The target was the Pseudomonas transcriptional activator LasR, represented by this sequence: MNLQRRQTPDVNADQPIHLTPREREVLLWCAYGKTSWEIGQIVGCKESTVNFHVSNILRKFAVNTRVAAVIKAIRYGMLNNQ

The starting binder was an antibody Fv: VH: QVQLVQSGAEVKKPGSSVKVSCKASGYNFNMSHISWVRQAPGQGLEYLGYILPLVDSTNYNEKFKGRVTITADKSTSTAYMELSSLRSEDTAVYYCARSSFIDGGYTPLAVWGQGTMVTVSS VL: DVVMTQSPLSLPVTLGQPASISCRSSQSLVHSNGVNLLNWFQQRPGQSPRRLIYKASNRDSGVPDRFSGSGSGTDFTLKISRVEAEDVGVYYCMQHVDLPWTFGQGTKLEIK

In silico complex, binder last:
């Protein structure tokens, strides 16, 4: 289309947050209001393992709460592929 | 109501691949795990892996690492399991099964497909 | 992997008599809120498995009340109060507390 809109590639500036497939599923269930123990039942692991994934998600989004991570993920279009 | 209908029986040579389909109906395909389980003749049940179609999240039994690929097509409500580098010991009936939420809790393998016989013969 | 061990592996039963199948796990199946993540399945000859019991003791819809599950932690039991001809088949327990999900070896129930 218009090449002038791509004068500077913003791949590095647009910070895509990379979640592993397990982290994406965990975050999805957090967005649906599931607790860590409920998520553990769903994905087949201990609650402590879910909490480990949540910690990684919080770190990757640079936030302190899972609600904040969910809000950022929605704003970035990471959970609305339906 | 809830139905899982699998593709037909397959005869394969060692070293080849097989892809089994599982068409789902009667529930929200995107929000439920579809799991794959196999059963060799006269033997027990063995978990292969699952997919959550909404986000394409997968889990694979490490016994099959690198040989099993599970995918889903949300537009047709169909899950697929592909097993590569087939060996004679992969001869089995392959089942898909869905999870459900009952009484507010998650319960896997609630509804099963009819099974797909895969025969690997030299 | 969590190892699931069933006994007996073969169970001949007279029609109308009770049957009992044991399942033991190498790890506790109790999740943090006290729920036991153990399922029981029935596989009639030539058919797909059918889930009978979830969460150790809850019967699935359409499962006759002669089937009951009990137990907690590492020891679980499936009971059939009065065996009927249609109960012939293989019964499996399965844990879903930890991946990979694993099954017991199966118990083949036969009518004498």
């Amino acid at each position: 289309m218009n090449l002038q809109r791509r004068q500077t590639p913003d791949v590095n500036a647009d910070q895509p947050i990379h979640l592993t497939p397990r982290e994406r599923e965990v975050l999805l269930w957090c967005a649906y209001g599931k607790t860590s123990w409920e998520i553990g039942q769903i994905v087949g692991c201990k609650e402590s393992t879910v909490n480990f994934h949540v910690s990684n998600i919080l770190r990757k989004f640079a936030v302190n709460t899972r609600v904040a991570a969910v809000i950022k993920a929605i704003r970035y279009g990471m959970l609305n592929n339906q | 109501q809830v139905q899982l209908v699998q593709s037909g029986a397959e005869v394969k040579k060692p070293g080849s691949s097989v892809k089994v389909s599982c068409k789902a109906s009667g529930y929200n395909f995107n929000m439920s795990h579809i799991s794959w389980v196999r059963q060799a003749p006269g033997q027990g049940l063995e978990y292969l892996g699952y997919i959550l179609p909404l986000v394409d999240s997968t889990n694979y039994n490490e016994k099959f690492k690198g040989r099993v690929t599970i995918t889903a097509d949300k537009s047709t409500s169909t899950a697929y399991m592909e097993l590569s580098s087939l060996r004679s010991e992969d001869t089995a009936v392959y089942y898909c099964a869905r999870s459900s939420f009952i009484d507010g809790g998650y319960t896997p393998l609630a509804v099963w497909g009819q099974g797909t016989m895969v025969t690997v013969s030299s | 992997d969590v190892v699931m061990t069933q006994s007996p592996l073969s169970l001949p039963v007279t029609l109308g008599q009770p049957a009992s199948i044991s399942c033991r796990s190498s790890q506790s199946l109790v999740h943090s809120n006290g729920v036991n993540l153990l399922n029981w399945f029935q596989q009639r000859p030539g058919q797909s498995p059918r889930r009978l019991i979830y969460k150790a003791s809850n019967r699935d819809s359409g499962v006759p009340d002669r089937f009951s599950g009990s137990g907690s932690g590492t020891d679980f039991t499936l009971k059939i109060s009065r065996v009927e001809a249609e109960d012939v088949g293989v019964y499996y327990c399965m844990q879903h507390v930890d991946l990979p999900w694993t099954f017991g070896q199966g118990t083949k129930l036969e009518i004498k």

Residues are numbered sequentially along each chain; binder residues carry VH or VL, and all others belong to LasR. Every structure and binding outcome was computed, and none was tested experimentally.

The site was largely helical. In the starting model, VH covered a hydrophobic patch formed by L28, W29, Y32 and I42 and hydrogen-bonded to E25. VL lay against W37 and Q41 and reached G44 and E47.

## Mutant 1: CDR-H2, L1 and L3

The first mutant combined T to L at VH position 58 with three VL changes: S to K at position 32, N to S at 33 and H to A at 96. Its predicted binding was far weaker than that of the starting sequence, which remained the parent. VL S32 had hydrogen-bonded to E47 and VL N33 had rested against W37, while the other two contributed little contact. The mutant could not be placed reliably, so the cause was unresolved.

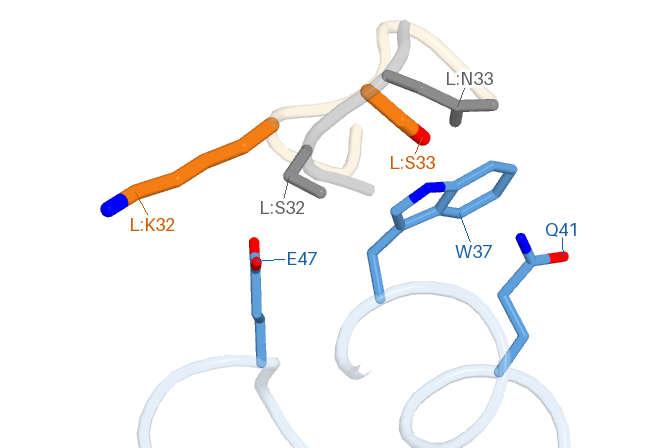
VL S to K at 32 and N to S at 33, overlaid on the parent pose, with old side chains gray, new ones orange and LasR W37, Q41 and E47 blue. The close-ups each come from a single predicted structure, whose polar contacts are dashed; only those that persist from model to model count as bonds in the text.

## Mutant 2: position 31 of both chains

For M to W at VH position 31 with H to F at VL position 31, predicted binding was much lower. VH M31 had lain against W29 and Y32, and VL H31 had hydrogen-bonded to the W37 backbone. A phenylalanine side chain cannot make that bond, and tryptophan may have been too bulky, but no dependable pose emerged to test either idea.

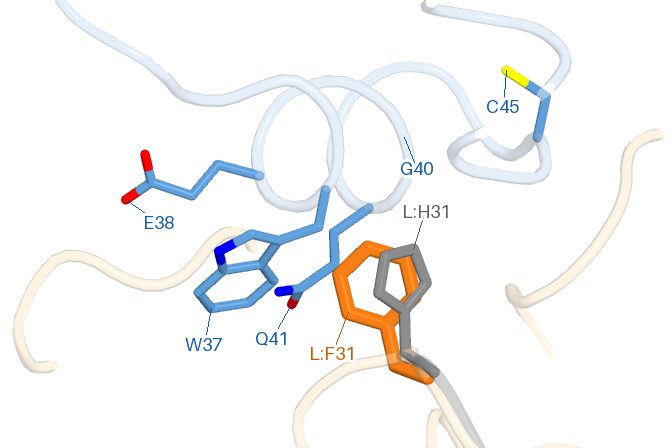
VL H to F at 31, overlaid on the parent pose near LasR W37, G40 and Q41.

## Mutant 3: CDR-H2

The mutant with Y to Q at VH position 50 and L to V at VH position 54 behaved in the model as a severely compromised binder. VH Y50 had grazed R22, E25 and V43, and VH L54 had contacted L28 and Q82. Smaller side chains may have left this surface underfilled, although the new contacts were uncertain.

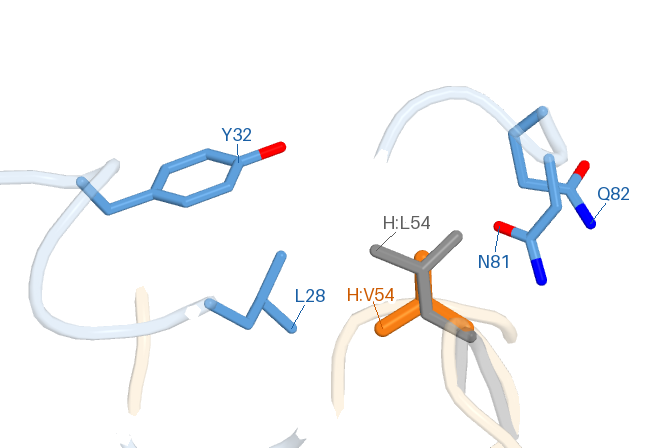
VH L to V at 54, overlaid on the parent pose near LasR L28, N81 and Q82.

## Mutant 4: CDR-H2 and H3

S to N at VH position 57 with F to W at VH position 101 yielded a binder predicted to grip far less firmly than the parent sequence. VH S57 had hydrogen-bonded to E25, and VH F101 had sat against W29 and I42. The larger indole perhaps fitted poorly there, but no trustworthy pose was obtained.

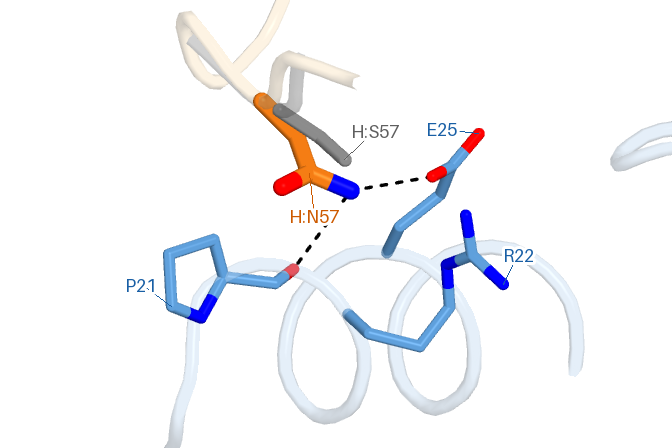
VH S to N at 57, with LasR P21, R22 and E25.

## Mutant 5: CDR-H2, H3 and L3

Y to L at position 50, L to Y at 52 and F to R at 101 in VH, with L to Q at VL position 99, seemed strongly unfavorable to modelled binding. VH L52 and VH F101 had both contacted W29, and VL L99 had lain on G44. More polar replacements plausibly spoiled this packing, though the mutant's placement was too uncertain to tell.

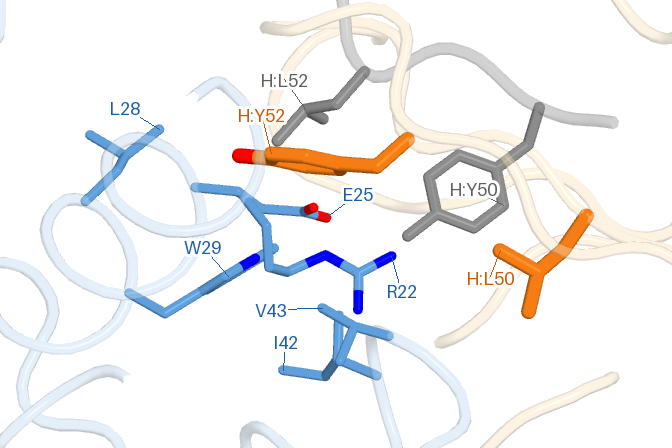
VH L to Y at 52 and Y to L at 50, with LasR E25, L28, W29 and I42.

## Mutant 6: CDR-H3 and L2

With Y to L at VH position 106 and K to H at VL position 55, predicted affinity was greatly diminished. VH Y106 had covered Q41 and I42, whereas VL K55 had only brushed Q41. Loss of the aromatic ring was therefore the likelier cause, but there was no reliable structure to confirm it.

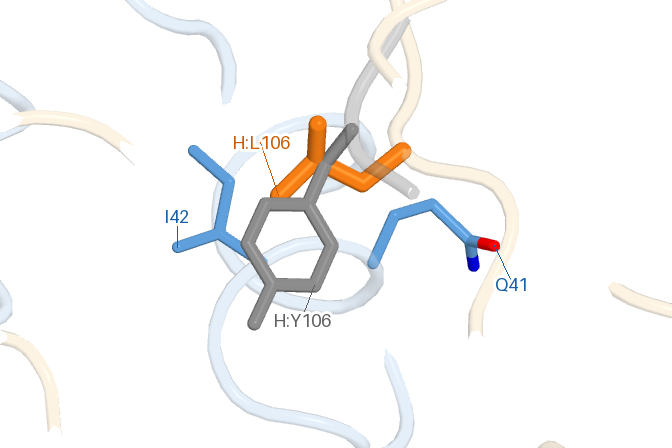
VH Y to L at 106, with LasR Q41 and I42.

## Mutant 7: two asparagines

The next mutant carried N to F at both VH position 59 and VL position 33, and its predicted binding was on par with that of the parent sequence, which was retained. VL F33 met W37 as the asparagine had, and VH F59 still only grazed R22. VL S32 gained contact with W37, without evident benefit.

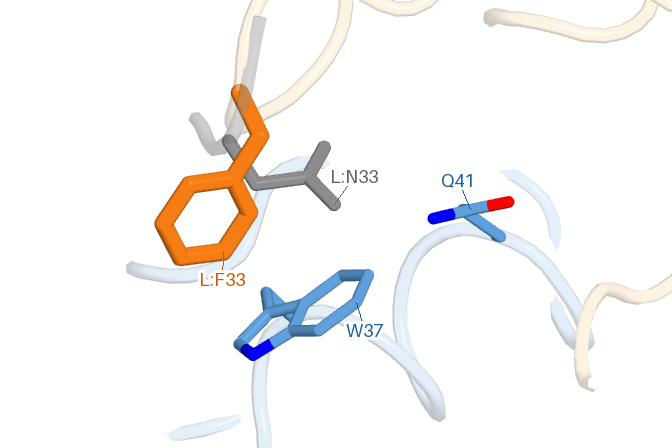
VL N to F at 33, with LasR W37 and Q41.

## Mutant 8: two VL leucines

For L to D at VL position 37 with L to F at VL position 99, computed binding was about steady, and neither was kept. Contact with Q41 loosened, the backbone bond from VL position 99 to G44 disappeared, and VH S57 released E25. New hydrogen bonds may have compensated: VH D56 to N81, VL S28 to K46 and VL N33 to Q41.

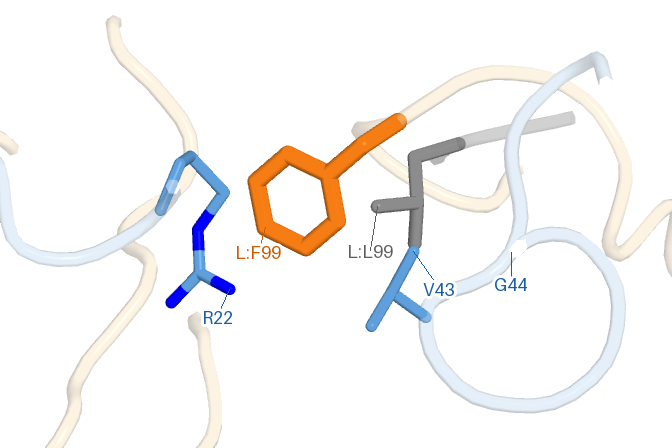
VL L to F at 99, with LasR R22, V43 and G44.

## Mutant 9: CDR-H1, H3, L1 and L3

The mutant with S to H at position 32 and G to L at 105 in VH, plus H to Y at 31 and D to Q at 98 in VL, behaved in the model as an improved binder and became the parent sequence. VL Y31 kept contact with W37 and Q41, added G40, and hydrogen-bonded to the backbone of C45 and E47 instead of W37, probably thanks to its longer reach and terminal hydroxyl. VH L105 met W37 where glycine had offered no side chain, and the VH G104 backbone bonded to K34. The other two changes made little or no contact, although none of the four was tested alone.

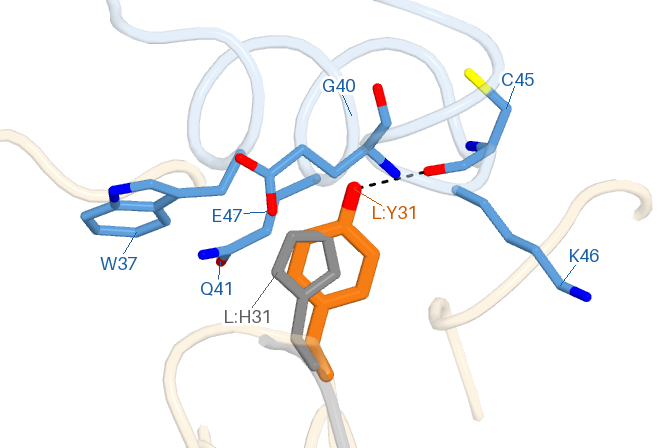
VL H to Y at 31, with LasR W37, G40, Q41, C45 and E47.

## Mutant 10: CDR-H2 and L3

L to I at VH position 54 with W to Y at VL position 101 yielded a binder predicted to grip more firmly, and both were carried forward. VH I54 preserved the hydrophobic contact with L28 and formed a main-chain hydrogen bond with N81. VL Y101 gave up the tryptophan's contact with G44 and only skimmed Q41 and I42, so the new bond was the more visible explanation, though unproven.

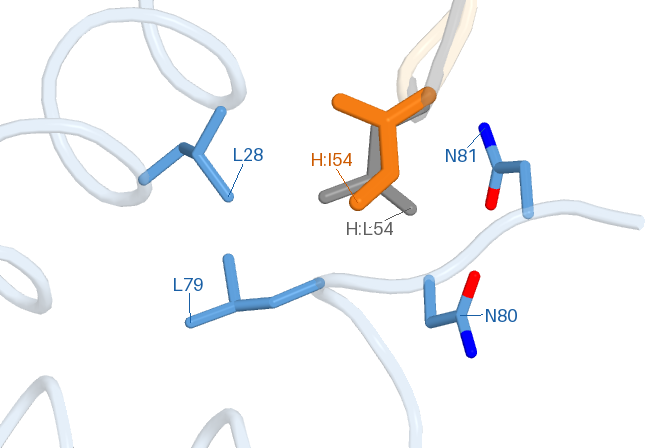
VH L to I at 54, with LasR L28, N80 and N81.

## Mutant 11: VH positions 55 and 101

V to I at VH position 55 with F to Y at VH position 101 seemed unfavorable to predicted binding, and both were dropped. VH I55 gained a backbone bond to R24 and contact with E25 and L28, but VH I54 lost L28. VH Y101 kept I42 but lost W29, and the bonds from VH G104 to K34 and VL N33 to Q41 disappeared. The added hydroxyl may have suited this hydrophobic patch poorly.

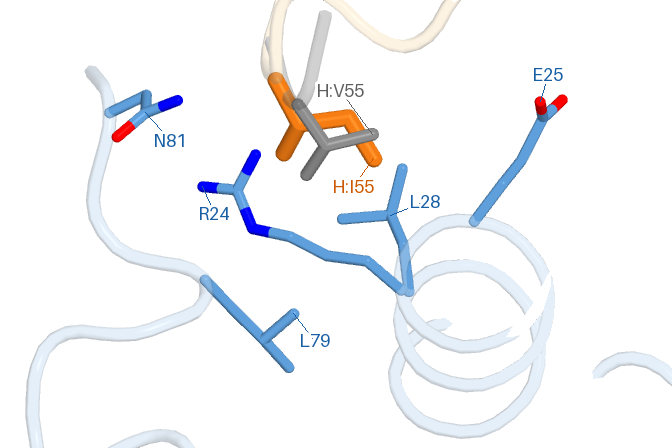
VH V to I at 55, with LasR R24, E25, L28 and L79.

## Mutant 12: CDR-H3 and L3

With D to N at VH position 103 and L to M at VL position 99, predicted affinity improved, giving a new parent sequence. Local contacts did not explain this: VH position 103 had no stable contact before or after, and VL M99 retained only the main-chain bond with G44. The gain may have arisen in CDR-H2, where the backbones of VH V55 and VH D56 bonded to R24 and that of VH T58 to R22, although the bonds from VH I54 to N81 and VH S57 to E25 were lost.

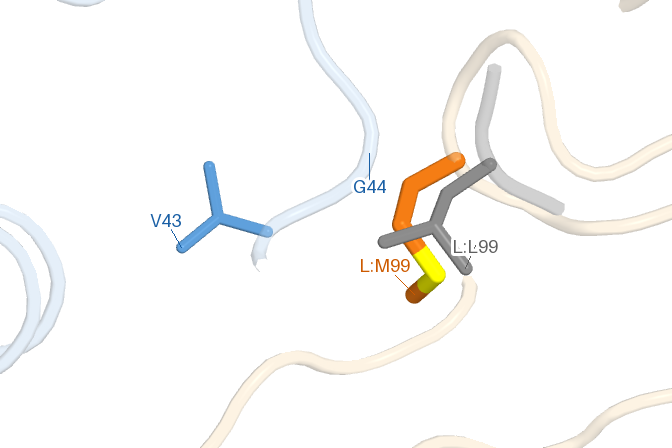
VL L to M at 99, with LasR V43 and G44.

## Mutant 13: two tyrosines

This mutant carried Y to I at VH position 50 and Y to V at VL position 101, and its predicted binding was far weaker than the parent's. VH Y50 had by then come to lie against E25 and hydrogen-bond to it, while VL Y101 skimmed Q41 through G44. Neither shorter replacement held a contact. VH S57 returned to E25 at the expense of P21 and R22, apparently a poor substitute.

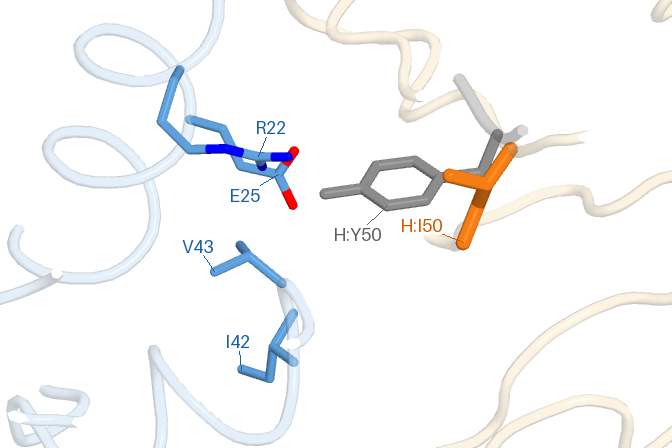
VH Y to I at 50, with LasR R22, E25, I42 and V43.

## Mutant 14: CDR-L1

For Y to G at VL position 31 with N to K at VL position 33, predicted binding was lower. Glycine lost all of the tyrosine's packing and its bonds to C45 and E47. VL K33 still met W37 but no longer bonded to Q41. Either loss could have contributed, and the parent sequence stood.

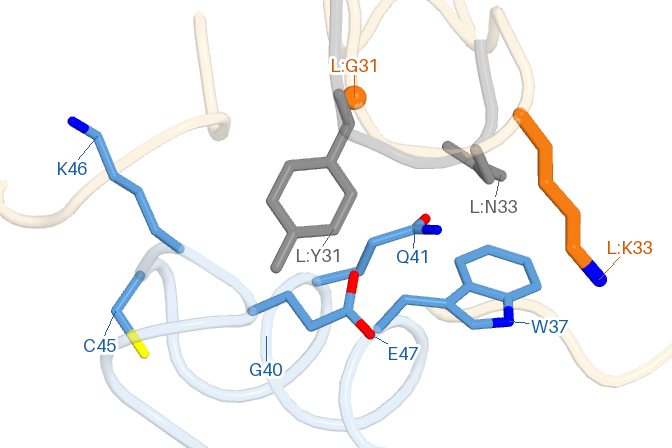
VL Y to G at 31 and N to K at 33, with LasR W37, Q41, C45 and E47.

## Mutant 15: CDR-H2 and VL position 101

The mutant with Y to E at position 50, D to G at 56 and S to I at 57 in VH, plus Y to P at VL position 101, was predicted to be a much poorer binder. In the parent, VH Y50 had bonded to E25, VH D56 to R24, and VH S57 to P21 and R22. Glutamate might have repelled E25, and isoleucine lacks serine's hydroxyl, but without a credible pose these remained inferences.

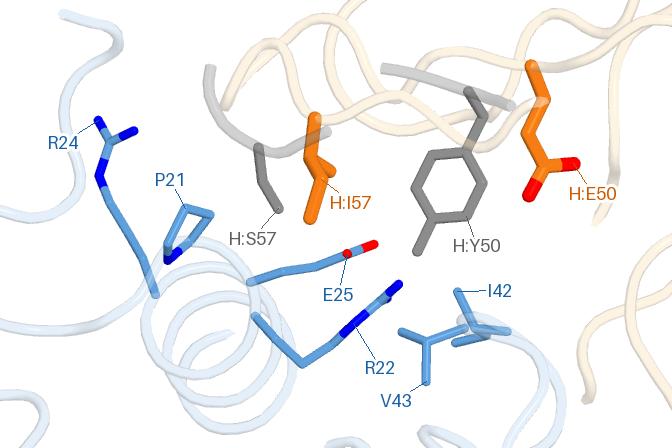
VH S to I at 57 and Y to E at 50, with LasR P21, R22, R24 and E25.

## The resulting design

Mutant 12 was the best design, with far stronger predicted binding than the start and a confidently modelled interface. Its accumulated changes were H32, I54, N103 and L105 in VH, and Y31, Q98, M99 and Y101 in VL.

Its sequence was: VH: QVQLVQSGAEVKKPGSSVKVSCKASGYNFNMHHISWVRQAPGQGLEYLGYILPIVDSTNYNEKFKGRVTITADKSTSTAYMELSSLRSEDTAVYYCARSSFINGLYTPLAVWGQGTMVTVSS VL: DVVMTQSPLSLPVTLGQPASISCRSSQSLVYSNGVNLLNWFQQRPGQSPRRLIYKASNRDSGVPDRFSGSGSGTDFTLKISRVEAEDVGVYYCMQHVQMPYTFGQGTKLEIK

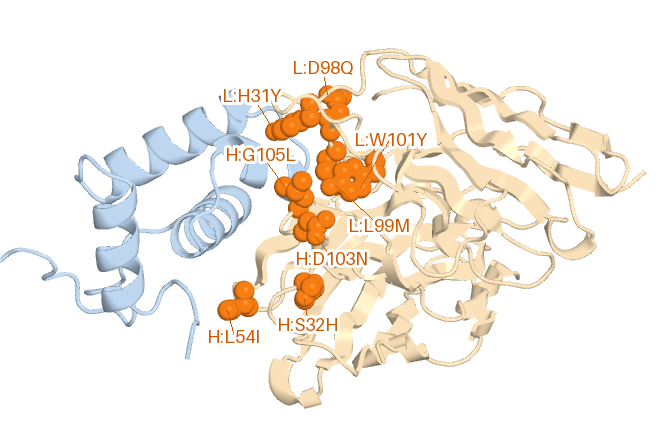
The final complex, with LasR pale blue, the binder pale orange and side chains that differ from the start as orange spheres.

The predictions favored hydrophobic side chains over L28, W29, Y32 and I42, supplied by M31, L52, I54, V55, F101 and Y106 of VH. Beside this patch they favored hydrogen-bonding partners: VH H33 and VH Y50 for E25, and the CDR-H2 backbone and the small, polar VH S57 for the region of R22 and R24. Around W37 and Q41, the preferred combination was a leucine at VH 105 and a tyrosine at VL 31 that could both pack and reach the backbone of C45 and E47, with VL 99 bonding to G44 through its main chain.

VH 59 and VL 33 together tolerated phenylalanine. By contrast, the predictions disfavored every mutant that replaced VH Y50 or VH Y106, put a larger or more polar residue at VH 101, or left VL 31 without a hydrogen-bonding side chain. Because changes always came in groups, these preferences were inferred from combinations and were not established for any position alone.